Biochemist: The target is a DUF86 domain-containing protein.

Target sequence: MSKDQFRYLKDIKKAILSIESFVEGMNFEEFNNDDKTTSAVIRKLEIIGEATKSISNTIRDKYSQIPWKEMAGMRDRLIHGYSEVDFNLVWETIQKKLTELKSEIQKILDEEKEVA

Starting minibinder: SRARRRRERKIRFRVSLILFQVALDLKALRSGDPAKAERAVRETARLVRTVERSNFPDAVKRRVLDEIIGTAREVDAALGTNFADRVLAAAREQ

Co-folded model of the target and the binder:
Amino acid sequence: MSKDQFRYLKDIKKAILSIESFVEGMNFEEFNNDDKTTSAVIRKLEIIGEATKSISNTIRDKYSQIPWKEMAGMRDRLIHGYSEVDFNLVWETIQKKLTELKSEIQKILDEEKEVA
Amino acid sequence: SRARRRRERKIRFRVSLILFQVALDLKALRSGDPAKAERAVRETARLVRTVERSNFPDAVKRRVLDEIIGTAREVDAALGTNFADRVLAAAREQ
């Protein structure tokens, strides 16, 4: 795996860690009413999507259990304003799915580092 | 038009989040753990209801629902299970 591919995977992991930190200790009502936090989370989801677009087909094919296409779609957001964002859906994604994705990305990073 | 393109981008983002969640639920079905499988059925059914109750255009709803159920049927074929039917039944109970 190239240095660039390794970097993109690290960027995805870092963005997830940031999202987790941003919402730590919040419930949905607090999240939904905190414009600073919601804006920051949306920006990190955009970063995840953008980094995913740079992941090579070789990596995507090798780790096909990762929903690369759906992750890349996160960059095609939101019409220049988060007031139209479905924050319930964003919150569910954060609470129910991001930790698992982080673990899967970490497994890739560990496996590819050991093969090198 | 700009308004139509903005609406389409909003829809694509929401669809991407839904399908992202479904993909992880369906991965859990492959675990062989009955509790994880039951949770995955409930969560996928909730996502099916989210799509059905959305303001998405009908063509978008049909395409997304077909992808969710089609992927579950692929898992069923591989594992000899009936998760797709369980998801549909669970979605109708609400």

Structural biologist: None of these binders has been made or assayed; all structures and binding effects are predictions.

Biochemist: What does p.Glu43Asp do to the binder?

Structural biologist: It is predicted to be harmless. The shorter acid on helix 2 keeps the salt bridge to target Lys96 and adds one to Lys97, without net benefit. The parent sequence, meaning the best design so far, stays unchanged.

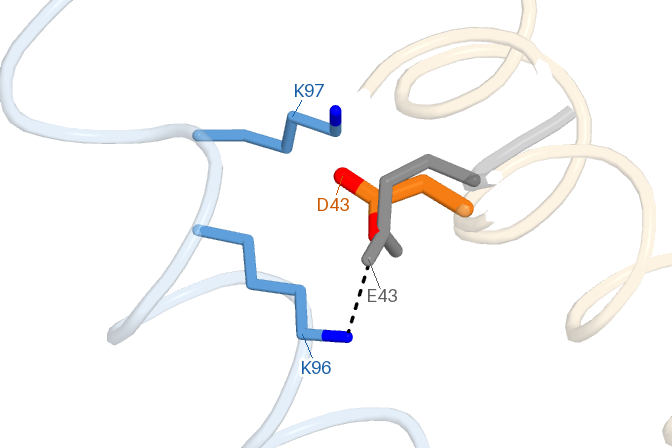
Substitution p.Glu43Asp is shown with the old side chain gray, the new orange, and target Lys96 and Lys97 blue. In every panel, a dashed line is a polar contact in that particular model; a bond that most other predictions lack is treated as absent in the text.

Biochemist: And p.Ser16Thr/p.Gln21Leu, on helix 1?

Structural biologist: This mutant comes out far behind in the prediction, with no reliable placement. In the parent sequence, Ser16 rests against target Gly73 and Gln21 hydrogen-bonds to target Thr93. Leucine cannot make that bond, though either substitution could be responsible.

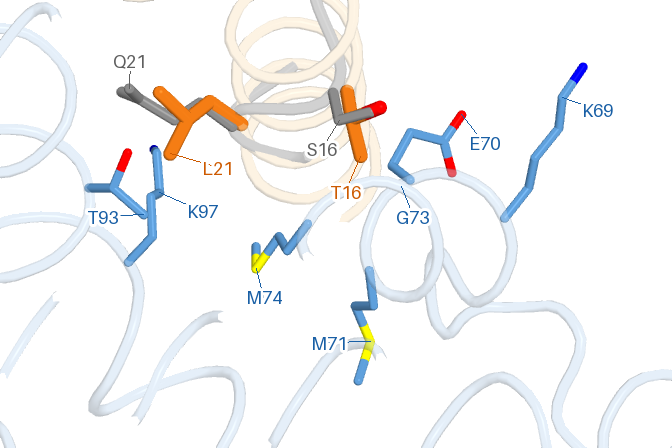
Mutant p.Ser16Thr/p.Gln21Leu is overlaid on the parent pose near target Gly73 and Thr93.

Biochemist: What about p.Gln21Ala alone?

Structural biologist: It is predicted to be severely damaging, leaving the binding mode uncertain. Alanine lacks glutamine's reach and polar tip, which suggests the bond to target Thr93 matters.

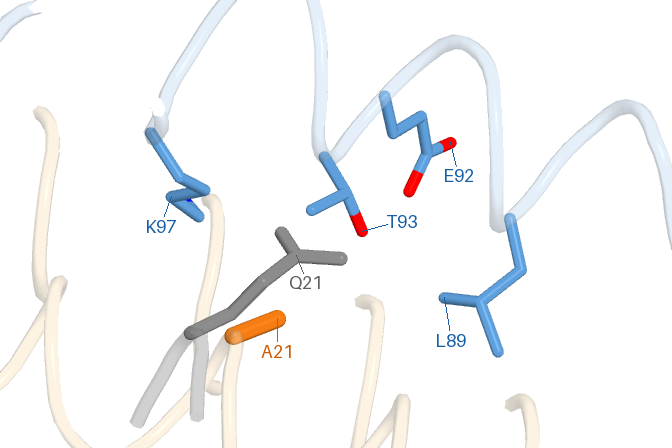
Target Thr93 and Lys97 appear beside p.Gln21Ala.

Biochemist: How does p.Ala23Lys fare?

Structural biologist: The modelled interface improves greatly. Alanine touches only target Pro67; lysine keeps that contact and reaches Glu70, forming a salt bridge that probably explains the gain. This mutant becomes the parent sequence.

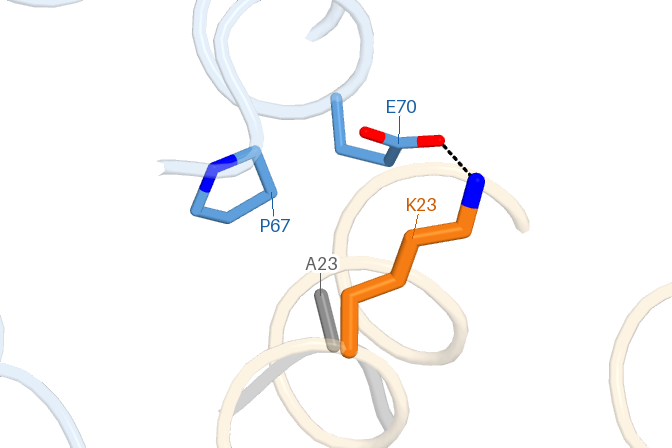
Substitution p.Ala23Lys is drawn with target Pro67 and Glu70.

Biochemist: What happens with p.Phe13Gln?

Structural biologist: The modelled interface deteriorates. Phenylalanine nestles against target Met74, Leu78 and Val90, whereas glutamine meets Arg77 and Val85 and hydrogen-bonds to the Asp86 backbone. That bond apparently cannot replace the ring's hydrophobic packing, and binder Leu17 and Phe20 also lose touch with target Met74.

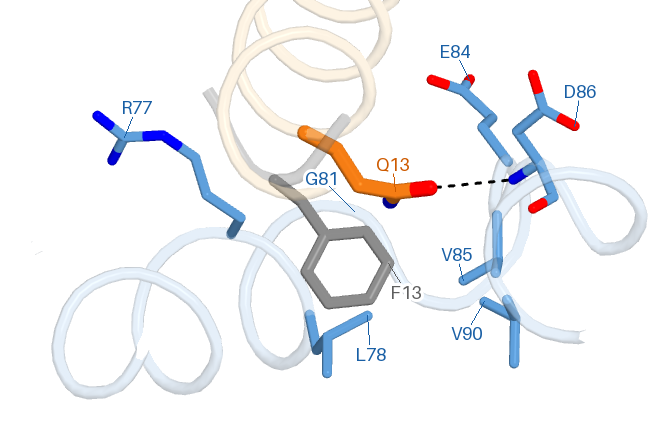
Target Arg77, Leu78, Val85 and Asp86 surround p.Phe13Gln.

Biochemist: And the charge reversal p.Arg46Glu, on helix 2?

Structural biologist: It is predicted to be tolerated, without gain, so it is not kept. Arginine pairs with target Glu92 but sits near the like-charged Lys96. Glutamate pairs with Lys96, while binder Glu43 switches to target Lys97, seemingly an even exchange.

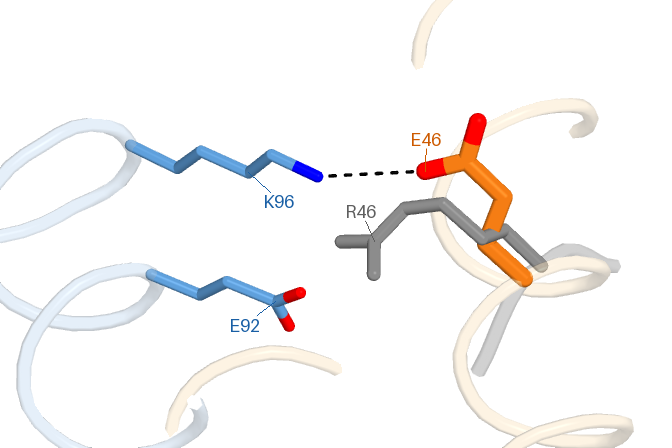
Substitution p.Arg46Glu appears with target Glu92 and Lys96.

Biochemist: Back on helix 1, what about p.Leu17Asn?

Structural biologist: It is predicted to be very harmful, and no dependable complex emerges. Leucine lies against target Met74, Leu89 and Val90, a greasy patch that probably offers an amide little compensation for shedding water.

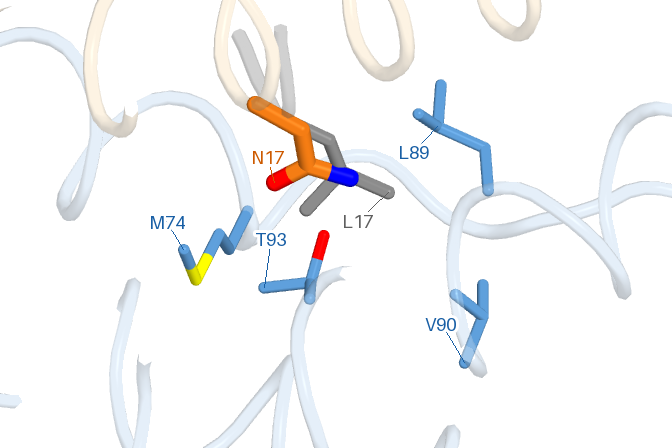
Mutant p.Leu17Asn is superimposed on the parent pose by target Met74, Leu89 and Val90.

Biochemist: How about p.Arg6Met/p.Phe20Tyr?

Structural biologist: The pair comes out far behind in the prediction and cannot be placed with confidence. In the parent sequence, Arg6 touches target Ile79, while Phe20 fills a pocket that includes target Met71, Met74, Leu98 and Leu101. Burying a hydroxyl there may be costly, but neither substitution is isolated.

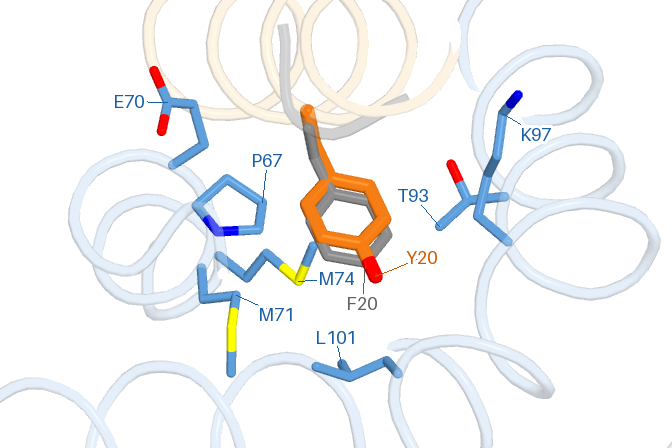
Substitution p.Phe20Tyr is shown among target Met71, Met74 and Leu101.

Biochemist: What does p.Gln21Phe give?

Structural biologist: The prediction is that it is highly damaging, with no settled binding geometry. Glutamine contacts target Thr93 and Lys97. The ring offers bulk but cannot supply the hydrogen bond to Thr93, a shortcoming shared with alanine and leucine.

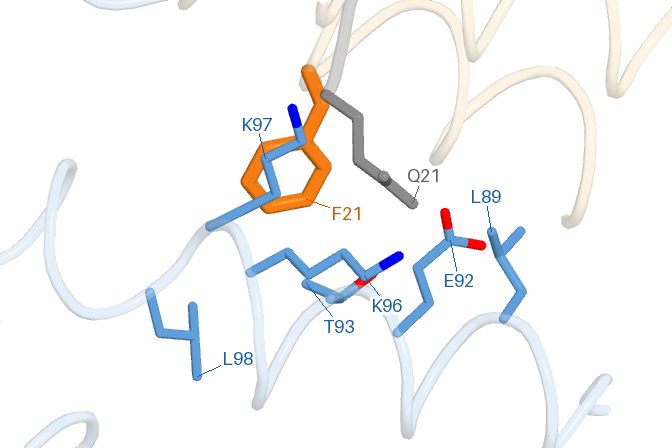
Target Thr93, Lys96 and Lys97 are drawn around p.Gln21Phe.

Biochemist: And p.Arg6Glu/p.Leu24Ser?

Structural biologist: This mutant comes out level in the prediction, so the parent sequence stands. Position 6 gives up target Ile79 and only grazes Leu78. Ser24 keeps leucine's contact with target Lys97 but loses Pro67 and Glu100. The lost contacts seem dispensable, unless opposing effects cancel.

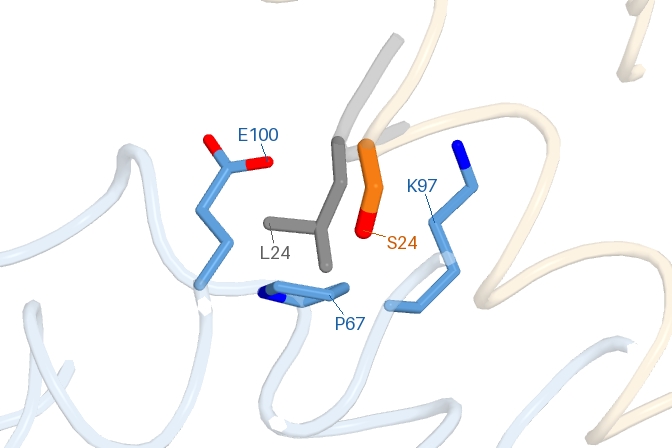
Substitution p.Leu24Ser appears beside target Pro67, Lys97 and Glu100.

Biochemist: What about p.Leu24Arg?

Structural biologist: The modelled interface deteriorates sharply. Arginine retains leucine's contacts and adds salt bridges to target Glu100 and Glu104, so the contacts do not explain this result.

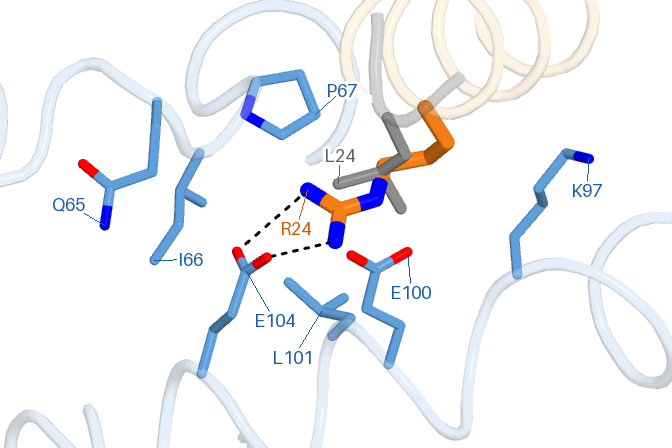
Target Pro67, Lys97, Glu100 and Glu104 frame p.Leu24Arg.

Biochemist: How does p.Leu17Ile compare?

Structural biologist: It comes out far behind in the prediction. Isoleucine keeps target Met74 and Leu89 but loses Val90, and binder Phe20 loses target Lys97. Taken with asparagine, this suggests the site needs leucine's shape as well as its hydrophobicity.

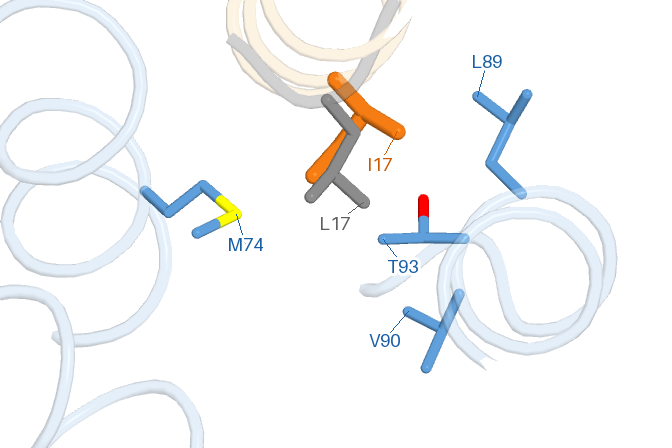
Substitution p.Leu17Ile is drawn with target Met74, Leu89 and Val90.

Biochemist: And p.Phe13Val?

Structural biologist: It is predicted to be very harmful, with no trustworthy arrangement on the target. Valine is hydrophobic but probably too short to span target Met74, Leu78 and Val90 as the ring does.

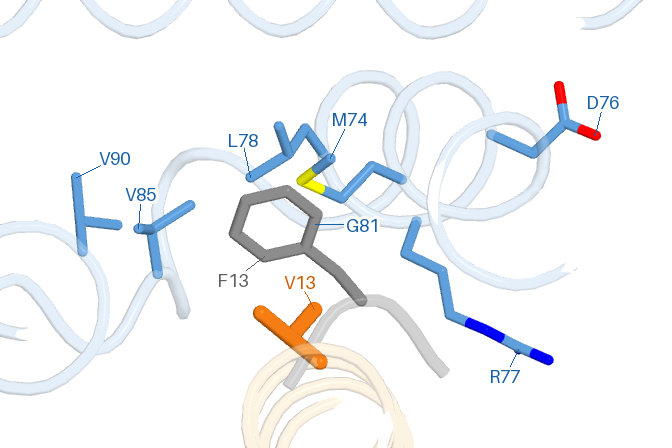
Target Met74, Leu78 and Val90 are shown around p.Phe13Val.

Biochemist: What follows from p.Ile18Phe?

Structural biologist: The modelled interface deteriorates. Either side chain leans on target Leu89, so the ring gains no partner, while binder Phe13 loses target Leu78. The extra bulk may disturb nearby packing.

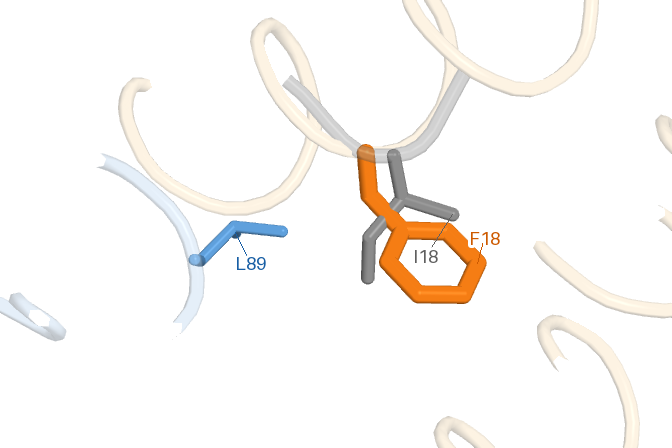
Substitution p.Ile18Phe appears next to target Leu89.

Biochemist: What about p.Asp25Arg?

Structural biologist: It is predicted to be severely damaging, and the binder's position becomes uncertain. Aspartate forms a salt bridge with target Lys97; arginine presumably turns that attraction into repulsion.

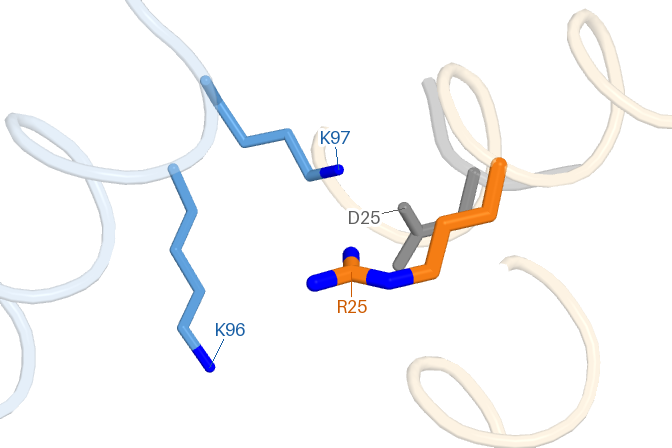
Mutant p.Asp25Arg is laid over the parent pose near target Lys96 and Lys97.

Biochemist: And p.Lys10Arg/p.Arg14Gln?

Structural biologist: This mutant comes out far ahead in the prediction and becomes the parent sequence. Binder Lys10 has no consistent partner, but Arg10 lies along target Leu78 and Val85 and pairs with Glu84. Position 14 trades a salt bridge with target Asp86 for a hydrogen bond to its backbone, keeping Leu89 and adding Val85. Binder Phe13 also gains target Leu45 while losing Val90. A closer fit to the target's loop may explain the gain, though neither substitution can be credited alone.

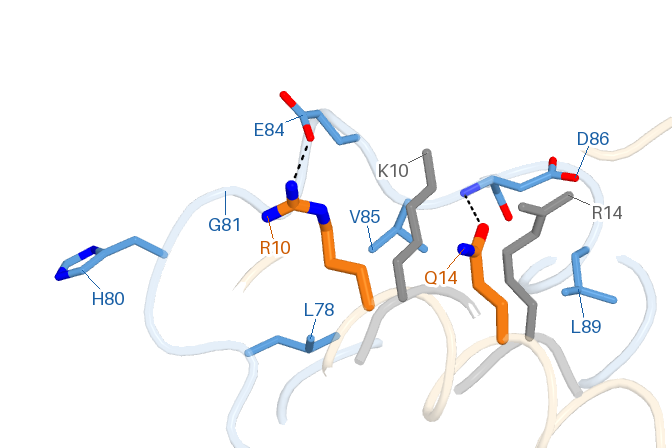
Target Leu78, Glu84, Val85 and Asp86 accompany p.Lys10Arg/p.Arg14Gln.

Biochemist: What does p.Phe13Met do in that background?

Structural biologist: The modelled interface deteriorates greatly. Phenylalanine now contacts target Leu45, Met74, Leu78 and Val85, of which methionine retains only Leu78. As with glutamine and valine, the broad, rigid ring seems to be what is missing.

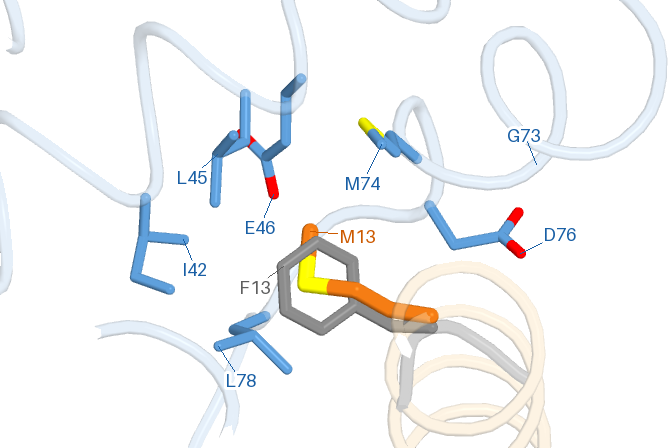
Substitution p.Phe13Met is shown with target Leu45, Met74 and Leu78.

Biochemist: How about p.Gln21Asp?

Structural biologist: It is predicted to be tolerated, with no advantage, so glutamine stays. Aspartate preserves both the hydrogen bond to target Thr93 and the contact with Lys97, supporting the idea that hydrogen bonding matters more here than exact length.

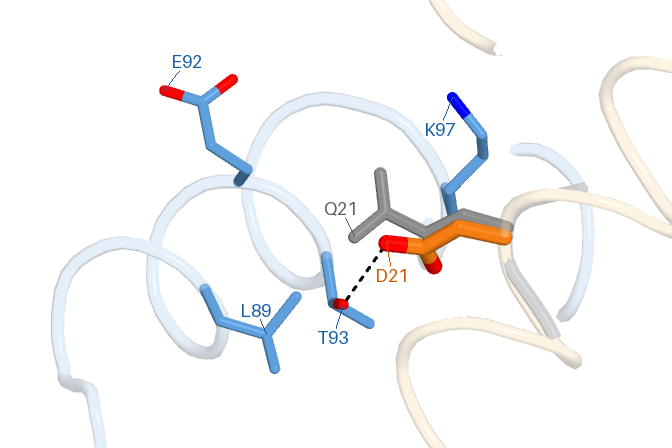
Target Thr93 and Lys97 are drawn beside p.Gln21Asp.

Biochemist: And p.Val22Phe?

Structural biologist: It is predicted to be advantageous and is carried forward. Neither side chain makes a lasting contact with the target. Binder Lys27 gains packing against target Glu104, while binder Leu19 and Leu24 lose target Glu70 and Glu100, respectively. These shifts do not clearly explain the benefit.

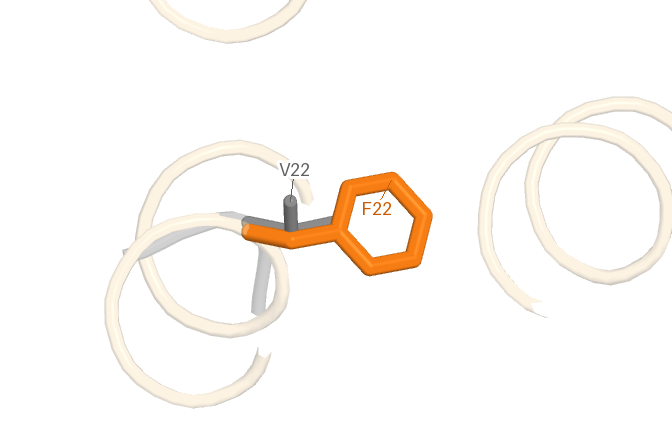
Substitution p.Val22Phe is shown with no target residue near enough to draw.

Biochemist: Which design is best overall?

Structural biologist: The one carrying p.Lys10Arg/p.Arg14Gln/p.Val22Phe/p.Ala23Lys, which comes out far ahead of the start in the prediction and has a confidently modelled interface.

Final sequence: SRARRRRERRIRFQVSLILFQFKLDLKALRSGDPAKAERAVRETARLVRTVERSNFPDAVKRRVLDEIIGTAREVDAALGTNFADRVLAAAREQ

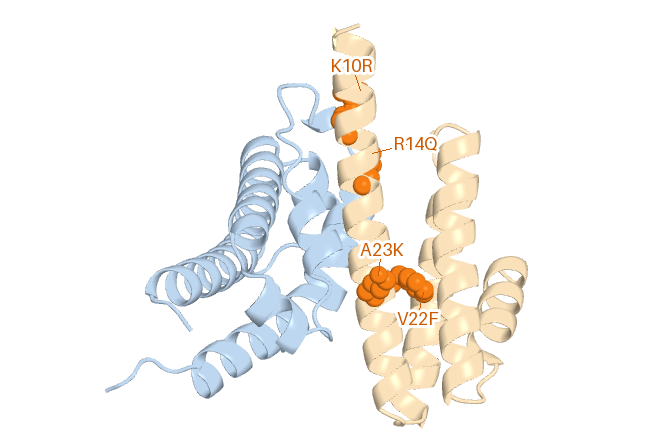
The final complex has the target pale blue, the binder pale orange and the substituted side chains as orange spheres.

Biochemist: So what does this target want from a binder?

Structural biologist: The predictions favor a hydrophobic face on helix 1: an aromatic ring at position 13, leucine at 17 and, judging mainly from its contacts, phenylalanine at 20. Around that core, they favor a hydrogen-bonding side chain at 21 for target Thr93, lysine at 23 for target Glu70, and an acid at 25 for target Lys97. Binder Arg10 and Gln14 together suit the target's loop, and Phe22 appears to help indirectly.

Binder positions 43 and 46 look permissive, as do 6 and 24 when changed together to glutamate and serine. The predictions argue against removing the ring at 13, reshaping 17, placing phenylalanine at 18, making 21 nonpolar, or putting arginine at 24 or 25. Extra salt bridges alone do not guarantee a better modelled interface.